Mutating a nanobody against a MurR/RpiR regulator

The starting design is a nanobody modelled against a MurR/RpiR family transcriptional regulator from Pseudomonadota, possibly a single domain of it.

Nanobody: QVQLVESGGGLVQAGGSLRLSCAASRRSLSDYVTAWFRQAPGKEREFVAKITPGFSVTTYGDSVKGRFTISRDKGKNTVYLQMDSLKPEDTAVYYCAAQEYDVGGPDPGGPHYWGQGTQVTVSS

Target: MPTKRSGPAATIPKNYEGIVNLITREYPNLSTGFQQIARFLTQNPNVVALESINAVAAKCQTHPSSLVRFAQNLGYSGFKQLQSVFQTRLATAAPRISRAHQRSRK

Predicted structure:
Amino acid sequence: MPTKRSGPAATIPKNYEGIVNLITREYPNLSTGFQQIARFLTQNPNVVALESINAVAAKCQTHPSSLVRFAQNLGYSGFKQLQSVFQTRLATAAPRISRAHQRSRK
Amino acid sequence: QVQLVESGGGLVQAGGSLRLSCAASRRSLSDYVTAWFRQAPGKEREFVAKITPGFSVTTYGDSVKGRFTISRDKGKNTVYLQMDSLKPEDTAVYYCAAQEYDVGGPDPGGPHYWGQGTQVTVSS
């Protein structure tokens, strides 16, 4: 029987808010490297939406492979699928509440 | 190099349940996407379920959605497949598999490491 060492199972996040909720829930249990990526994604969603994986990796001070691993851990096929969620956020975002949530306090 | 050993297979009546275990050694499953696949005689290998190591995100094949549950016990370095409401068409050899994270591009087409499989037979 599984112990409480991992949180409950999750489905692939369908939108940006789903990503933020999953990050918030699991943040204390992530590796330091994944925590760094999680902070960058929540604080810089427009950069994630608009820039290449190499540019995002450079700004996040990580390797592109770490961004791919992060995306796959969220259940996506890779960075492009993760990025598409951020692109959808940008295309449909209201200019108010969504930006406030970008400043995670973890 | 991770080593995977499946157990828990057997003969079960339709409508019944089984729980499969995939015990890993030599490496922690914390570094891998872990998955179950199955293969019935004369058929192509079929994806059943997967779970990601950090966020525990699960994905299921359409034929098992709602009936099967993948889970993980980090302390035992083991992944489970709980199979409920079993049907004769679930009869297959079930394989545990692990995939390293893709380090340079899109997923290159599936898991890198495989167990030897465990037989599940569902009788009517």

The nanobody sits mainly on its CDR2 loop, where Phe55 nestles among target Leu22, Ile23, Glu26, Leu30, Phe70, Asn73 and Leu74. Binder residues 52 to 55 and CDR3's Tyr101 gather around target Asn73, while binder Ser56 and Thr58 make backbone hydrogen bonds with target Ala10. Numbering is sequential along each chain, not by an antibody scheme. All structures and binding effects here are computed, not measured.

1. Q: What happens with tyrosine in place of the binder's Ser56, serine in place of Val57, phenylalanine in place of Tyr101 and leucine in place of Asp107? A: The mutant is a far poorer predicted binder, with no reliable pose. Losing Val57's packing against target Ile12 and Leu74, or Tyr101's hydrogen bond to target Asn73, may contribute.

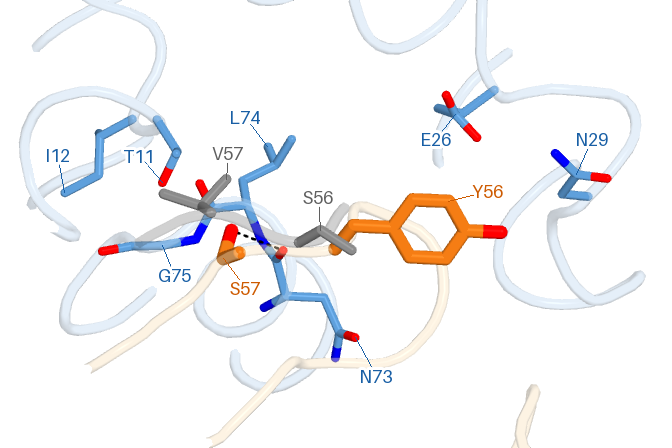
Serine for Val57 and tyrosine for Ser56 near target Ile12 and Leu74, with old side chains gray, new ones orange and target residues blue. The close-ups each come from a single predicted structure, whose polar contacts are dashed; the description keeps to bonds found in a majority of the models.

2. Q: What about phenylalanine in place of Pro53 and serine in place of Tyr101? A: This gives a poorer predicted binder. Phe53 only grazes target Asn73, which loses hydrogen bonds from binder positions 52, 55 and 101, so a loosened network is the likely cause.

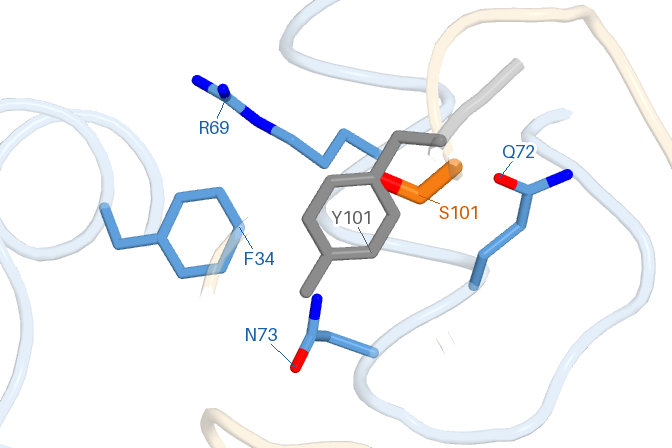
Serine for Tyr101 beside target Arg69, Gln72 and Asn73.

3. Q: How does tyrosine in place of Phe55 fare, with glutamate in place of Tyr101? A: Predicted binding is far poorer, and the nanobody's placement becomes uncertain. A hydroxyl may suit Phe55's largely hydrophobic pocket badly, though removing Tyr101's ring could also matter.

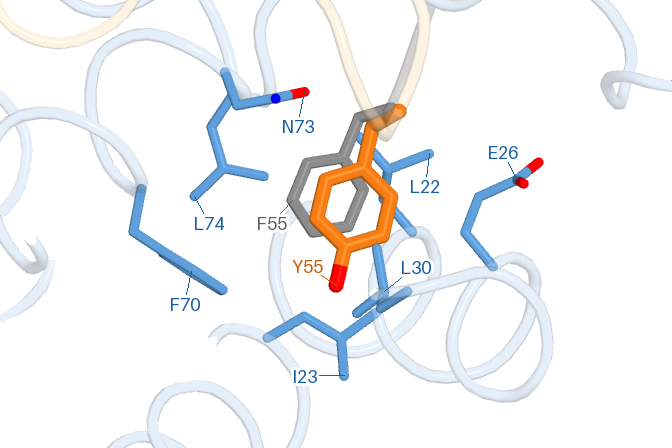
Tyrosine for Phe55, overlaid on the earlier pose, among target Leu22, Leu30 and Phe70.

4. Q: And leucine in place of Phe55, with isoleucine in place of Thr59? A: The pair makes a far poorer predicted binder, lacking a dependable pose. Thr59 only brushes target Ile12, so suspicion falls on leucine, which is hydrophobic but smaller than the ring it replaces.

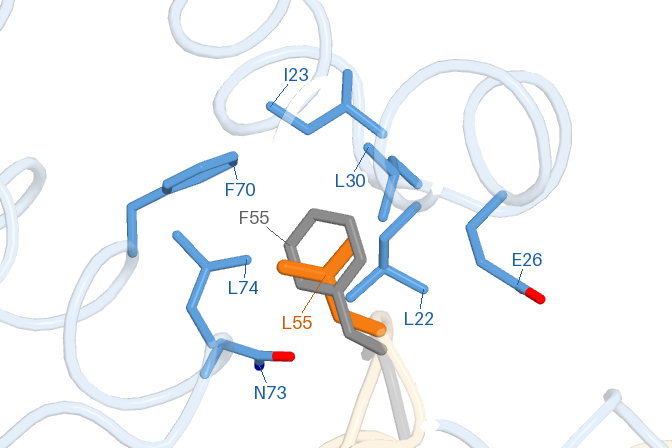
Leucine for Phe55 among target Ile23, Phe70 and Leu74.

5. Q: What comes of isoleucine in place of Phe55 and valine in place of Tyr101? A: Again the mutant is a far poorer predicted binder. No trustworthy pose emerges, but short, branched side chains probably cannot cover the surfaces that the two rings do.

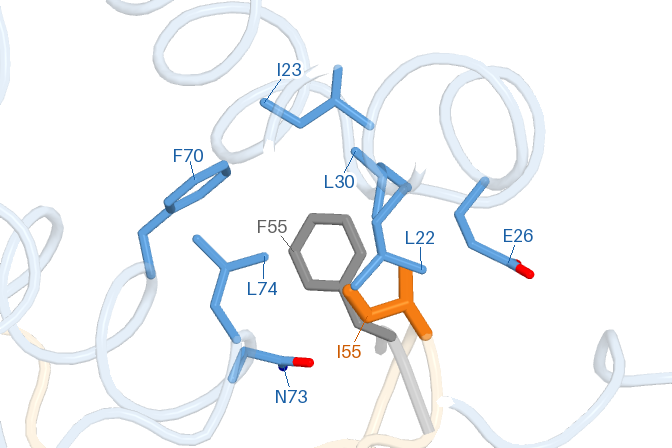
Isoleucine for Phe55, overlaid on the earlier pose, near target Leu22, Phe70 and Leu74.

6. Q: Suppose the binder has leucine in place of Thr52, aspartate in place of both Thr58 and Tyr101, and asparagine in place of Asp102? A: It becomes a far poorer predicted binder and cannot be placed with confidence. Leucine lacks Thr52's hydroxyl for bonding to target Asn73, one possible cause among several.

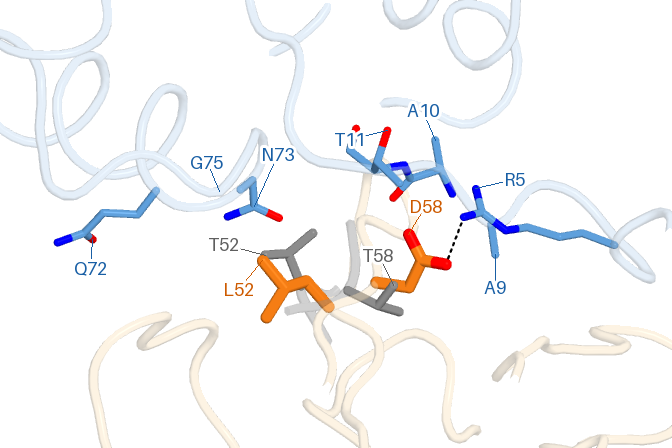
Aspartate for Thr58 and leucine for Thr52 near target Ala10 and Asn73.

7. Q: What do serine in place of Phe55 and methionine in place of Gly105 do? A: They yield a far poorer predicted binder with no settled pose. Gly105 hardly meets the target, whereas a small, polar serine would presumably leave Phe55's pocket mostly empty.

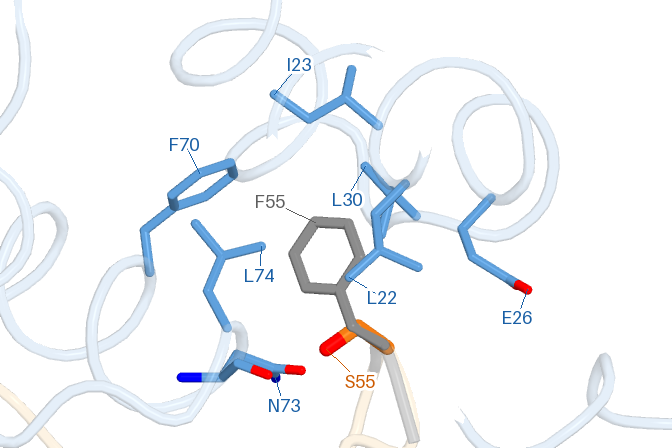
Serine for Phe55, overlaid on the earlier pose, among target Ile23, Leu30 and Phe70.

8. Q: What about glutamate in place of Gly54, arginine in place of Gly104, and alanine in place of both Thr58 and Gly105? A: This is a better predicted binder and becomes the current lead. Glu54 keeps glycine's backbone bond to target Asn73, packs against target Phe34 and hydrogen bonds to target Ser31's side chain and backbone, both suitable donors for a carboxylate. Binder Phe55 also reaches target Phe34, though Val57 leaves target Gly75. Ala58 retains its backbone bond, and Arg104 and Ala105 make no lasting contact, so Glu54 is the likeliest contributor, although it is not tested alone.

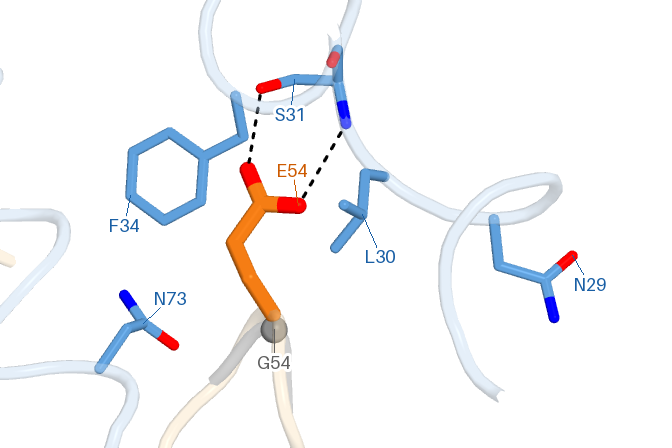
Glutamate for Gly54 beside target Ser31, Phe34 and Asn73.

9. Q: How does the current lead take threonine in place of Glu54, leucine in place of Tyr101, arginine in place of Asp102 and glutamate in place of Pro106? A: Predicted binding is about the same, so the lead stays. The bonds to target Ser31 and those from Tyr101 disappear. New ones, from Thr54 to target Asn73 and from Arg102's backbone to target Gln72, may compensate.

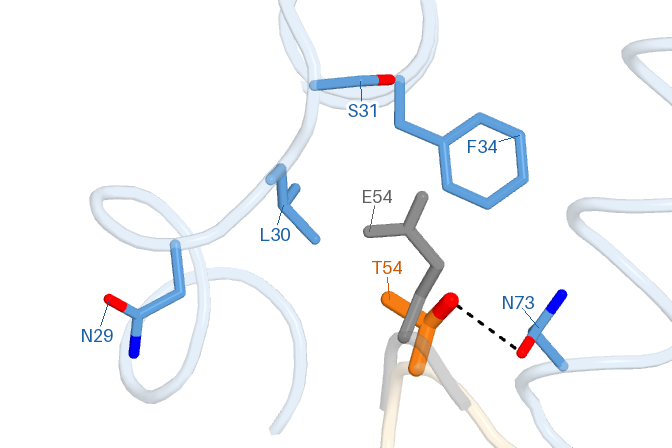
Threonine for Glu54 near target Ser31, Phe34 and Asn73.

10. Q: What follows from methionine in place of Thr34, glycine in place of Ser56, leucine in place of Tyr101 and tyrosine in place of Val103? A: The mutant is a comparable predicted binder and is not kept. Met34 stays off the interface, and Gly56 preserves the backbone bond to target Ala10. Leu101 and Tyr103 touch less of the target than their predecessors, so the contacts leave the tie unexplained.

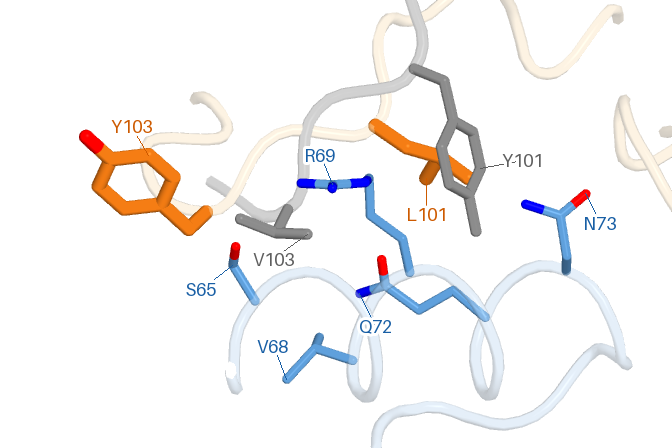
Leucine for Tyr101 and tyrosine for Val103 near target Ser65 and Arg69.

11. Q: And serine in place of Glu54, with threonine in place of Val57? A: The result is a poorer predicted binder than the current lead. Ser54, apparently too short, loses the bonds to target Ser31, and binder Phe55 parts from target Phe34. Thr57 gains a bond to target Leu74's backbone but gives up packing with target Thr11.

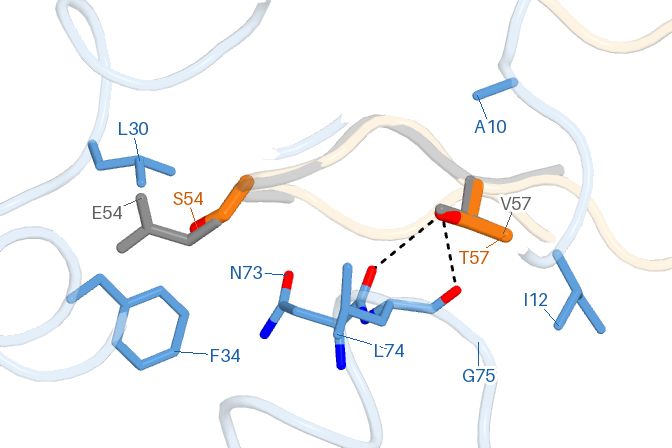
Threonine for Val57 and serine for Glu54 near target Ile12, Phe34 and Leu74.

12. Q: What happens with isoleucine in place of Thr52, glycine in place of Ala58, arginine in place of Tyr101 and aspartate in place of Val103? A: Predicted binding is far poorer, with no credible pose. Isoleucine removes a hydroxyl beside target Asn73, and Arg101 could repel target Arg69, but neither mutation can be singled out.

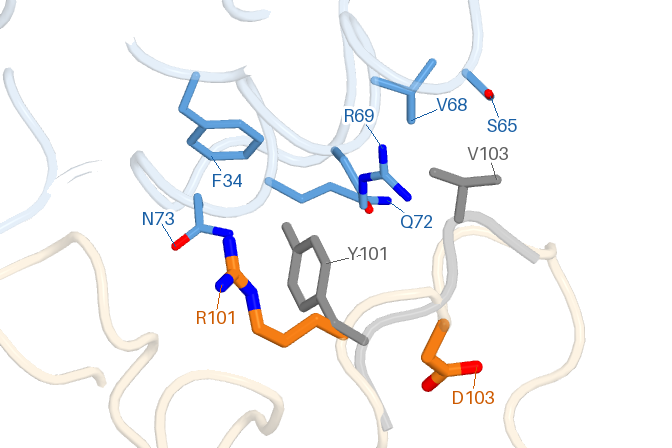
Arginine for Tyr101 and aspartate for Val103, overlaid on the earlier pose, near target Val68, Arg69 and Asn73.

13. Q: What do valine in place of Ser56 and glutamate in place of Pro106 do? A: They make a better predicted binder, which takes over as the current lead. Val56 keeps the backbone bond to target Ala10 and adds packing against target Ala9, while binder Val57 now rests on Ala10 too. Valine is nonpolar and favors extended backbones, which may suit this stretch. Glu106 only skims target Gln72 and Ser77, though it could share the credit.

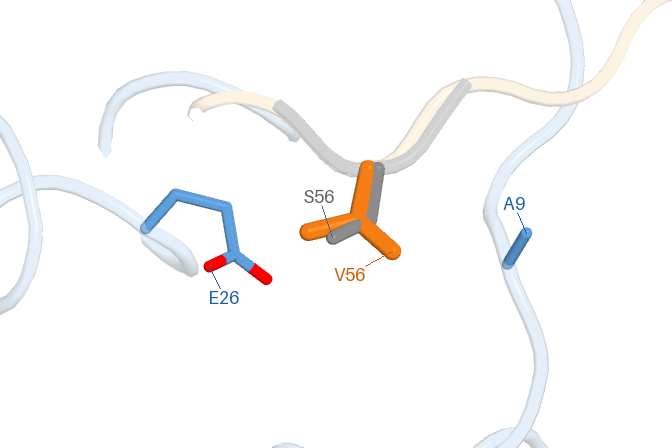
Valine for Ser56 with target Ala9 and Glu26.

14. Q: How does threonine in place of Glu54 fare now, with leucine in place of Tyr101? A: This mutant is a poorer predicted binder. Thr54 trades the bonds to target Ser31 for one to target Asn73, and Leu101 loses tyrosine's bond to that asparagine. Mutant 9 tolerates the same pair, perhaps because its other mutations offset the cost.

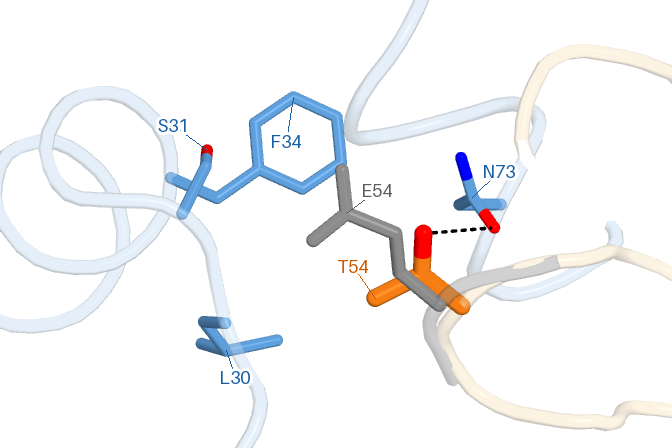
Threonine for Glu54 beside target Leu30, Ser31, Phe34 and Asn73.

15. Q: What about arginine in place of Glu54, leucine in place of Tyr101, and glycine in place of both Val56 and Arg104? A: A far poorer predicted binder results. Arg54 still lies against target Phe34 but cannot accept hydrogen bonds from target Ser31 as glutamate does. Gly56 loses target Ala9 and Leu101 loses target Asn73, and these losses probably add up.

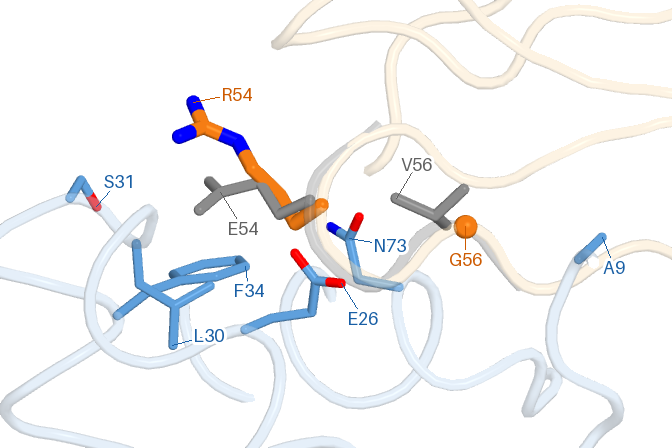
Arginine for Glu54 and glycine for Val56 near target Ala9, Ser31 and Phe34.

16. Q: And leucine in place of Tyr101, with alanine in place of Arg104? A: Predicted binding is essentially unchanged, and the current lead stands. Leu101 drops the bond to target Asn73 but packs against target Arg69 and Gln72, while position 104 stays out of contact. This suggests that mutant 14 suffers mainly from losing Glu54.

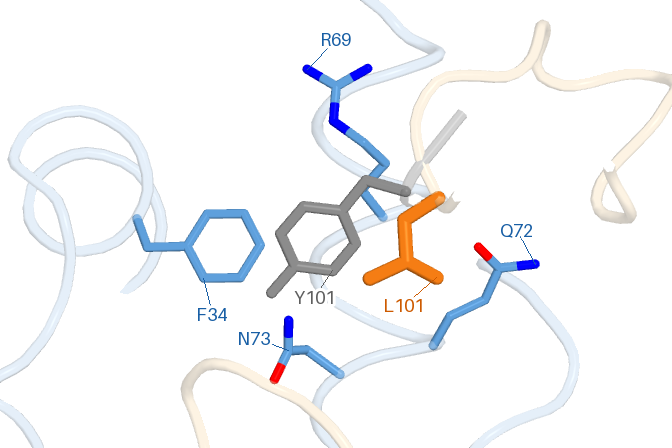
Leucine for Tyr101 beside target Arg69, Gln72 and Asn73.

The best design is mutant 13, a far better predicted binder than the start, with a confidently modelled interface. It carries forward Glu54, Val56, Ala58, Arg104, Ala105 and Glu106.

Final sequence: QVQLVESGGGLVQAGGSLRLSCAASRRSLSDYVTAWFRQAPGKEREFVAKITPEFVVATYGDSVKGRFTISRDKGKNTVYLQMDSLKPEDTAVYYCAAQEYDVRAEDPGGPHYWGQGTQVTVSS

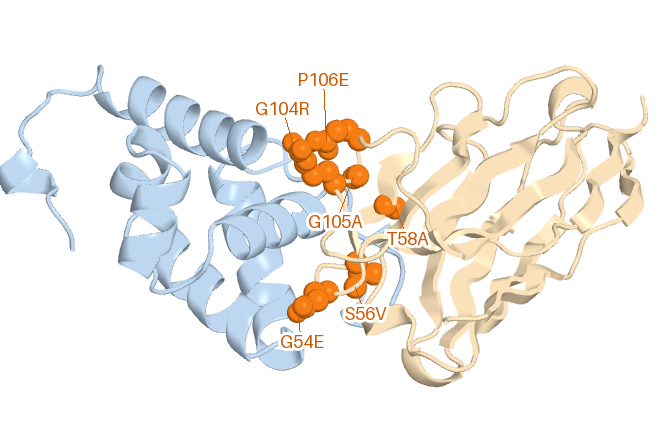
The final complex, with the target pale blue, the binder pale orange and side chains that differ from the start as orange spheres.

Against this target, the predictions favor an interface carried by CDR2. That means phenylalanine at 55 in the hydrophobic pocket, Thr52 and Pro53 against target Asn73, and glutamate at 54 reaching target Ser31. They also favor valines at 56 and 57 along the target loop from Ala9 to Ile12. Binder position 58 bonds through its backbone with either threonine or alanine, and 101 accepts tyrosine or leucine against target Arg69. Although every mutant combines several mutations, the pattern argues against replacing Phe55, putting bulky nonpolar residues at 52, shortening Glu54 or reversing its charge, and placing small or charged side chains at 101.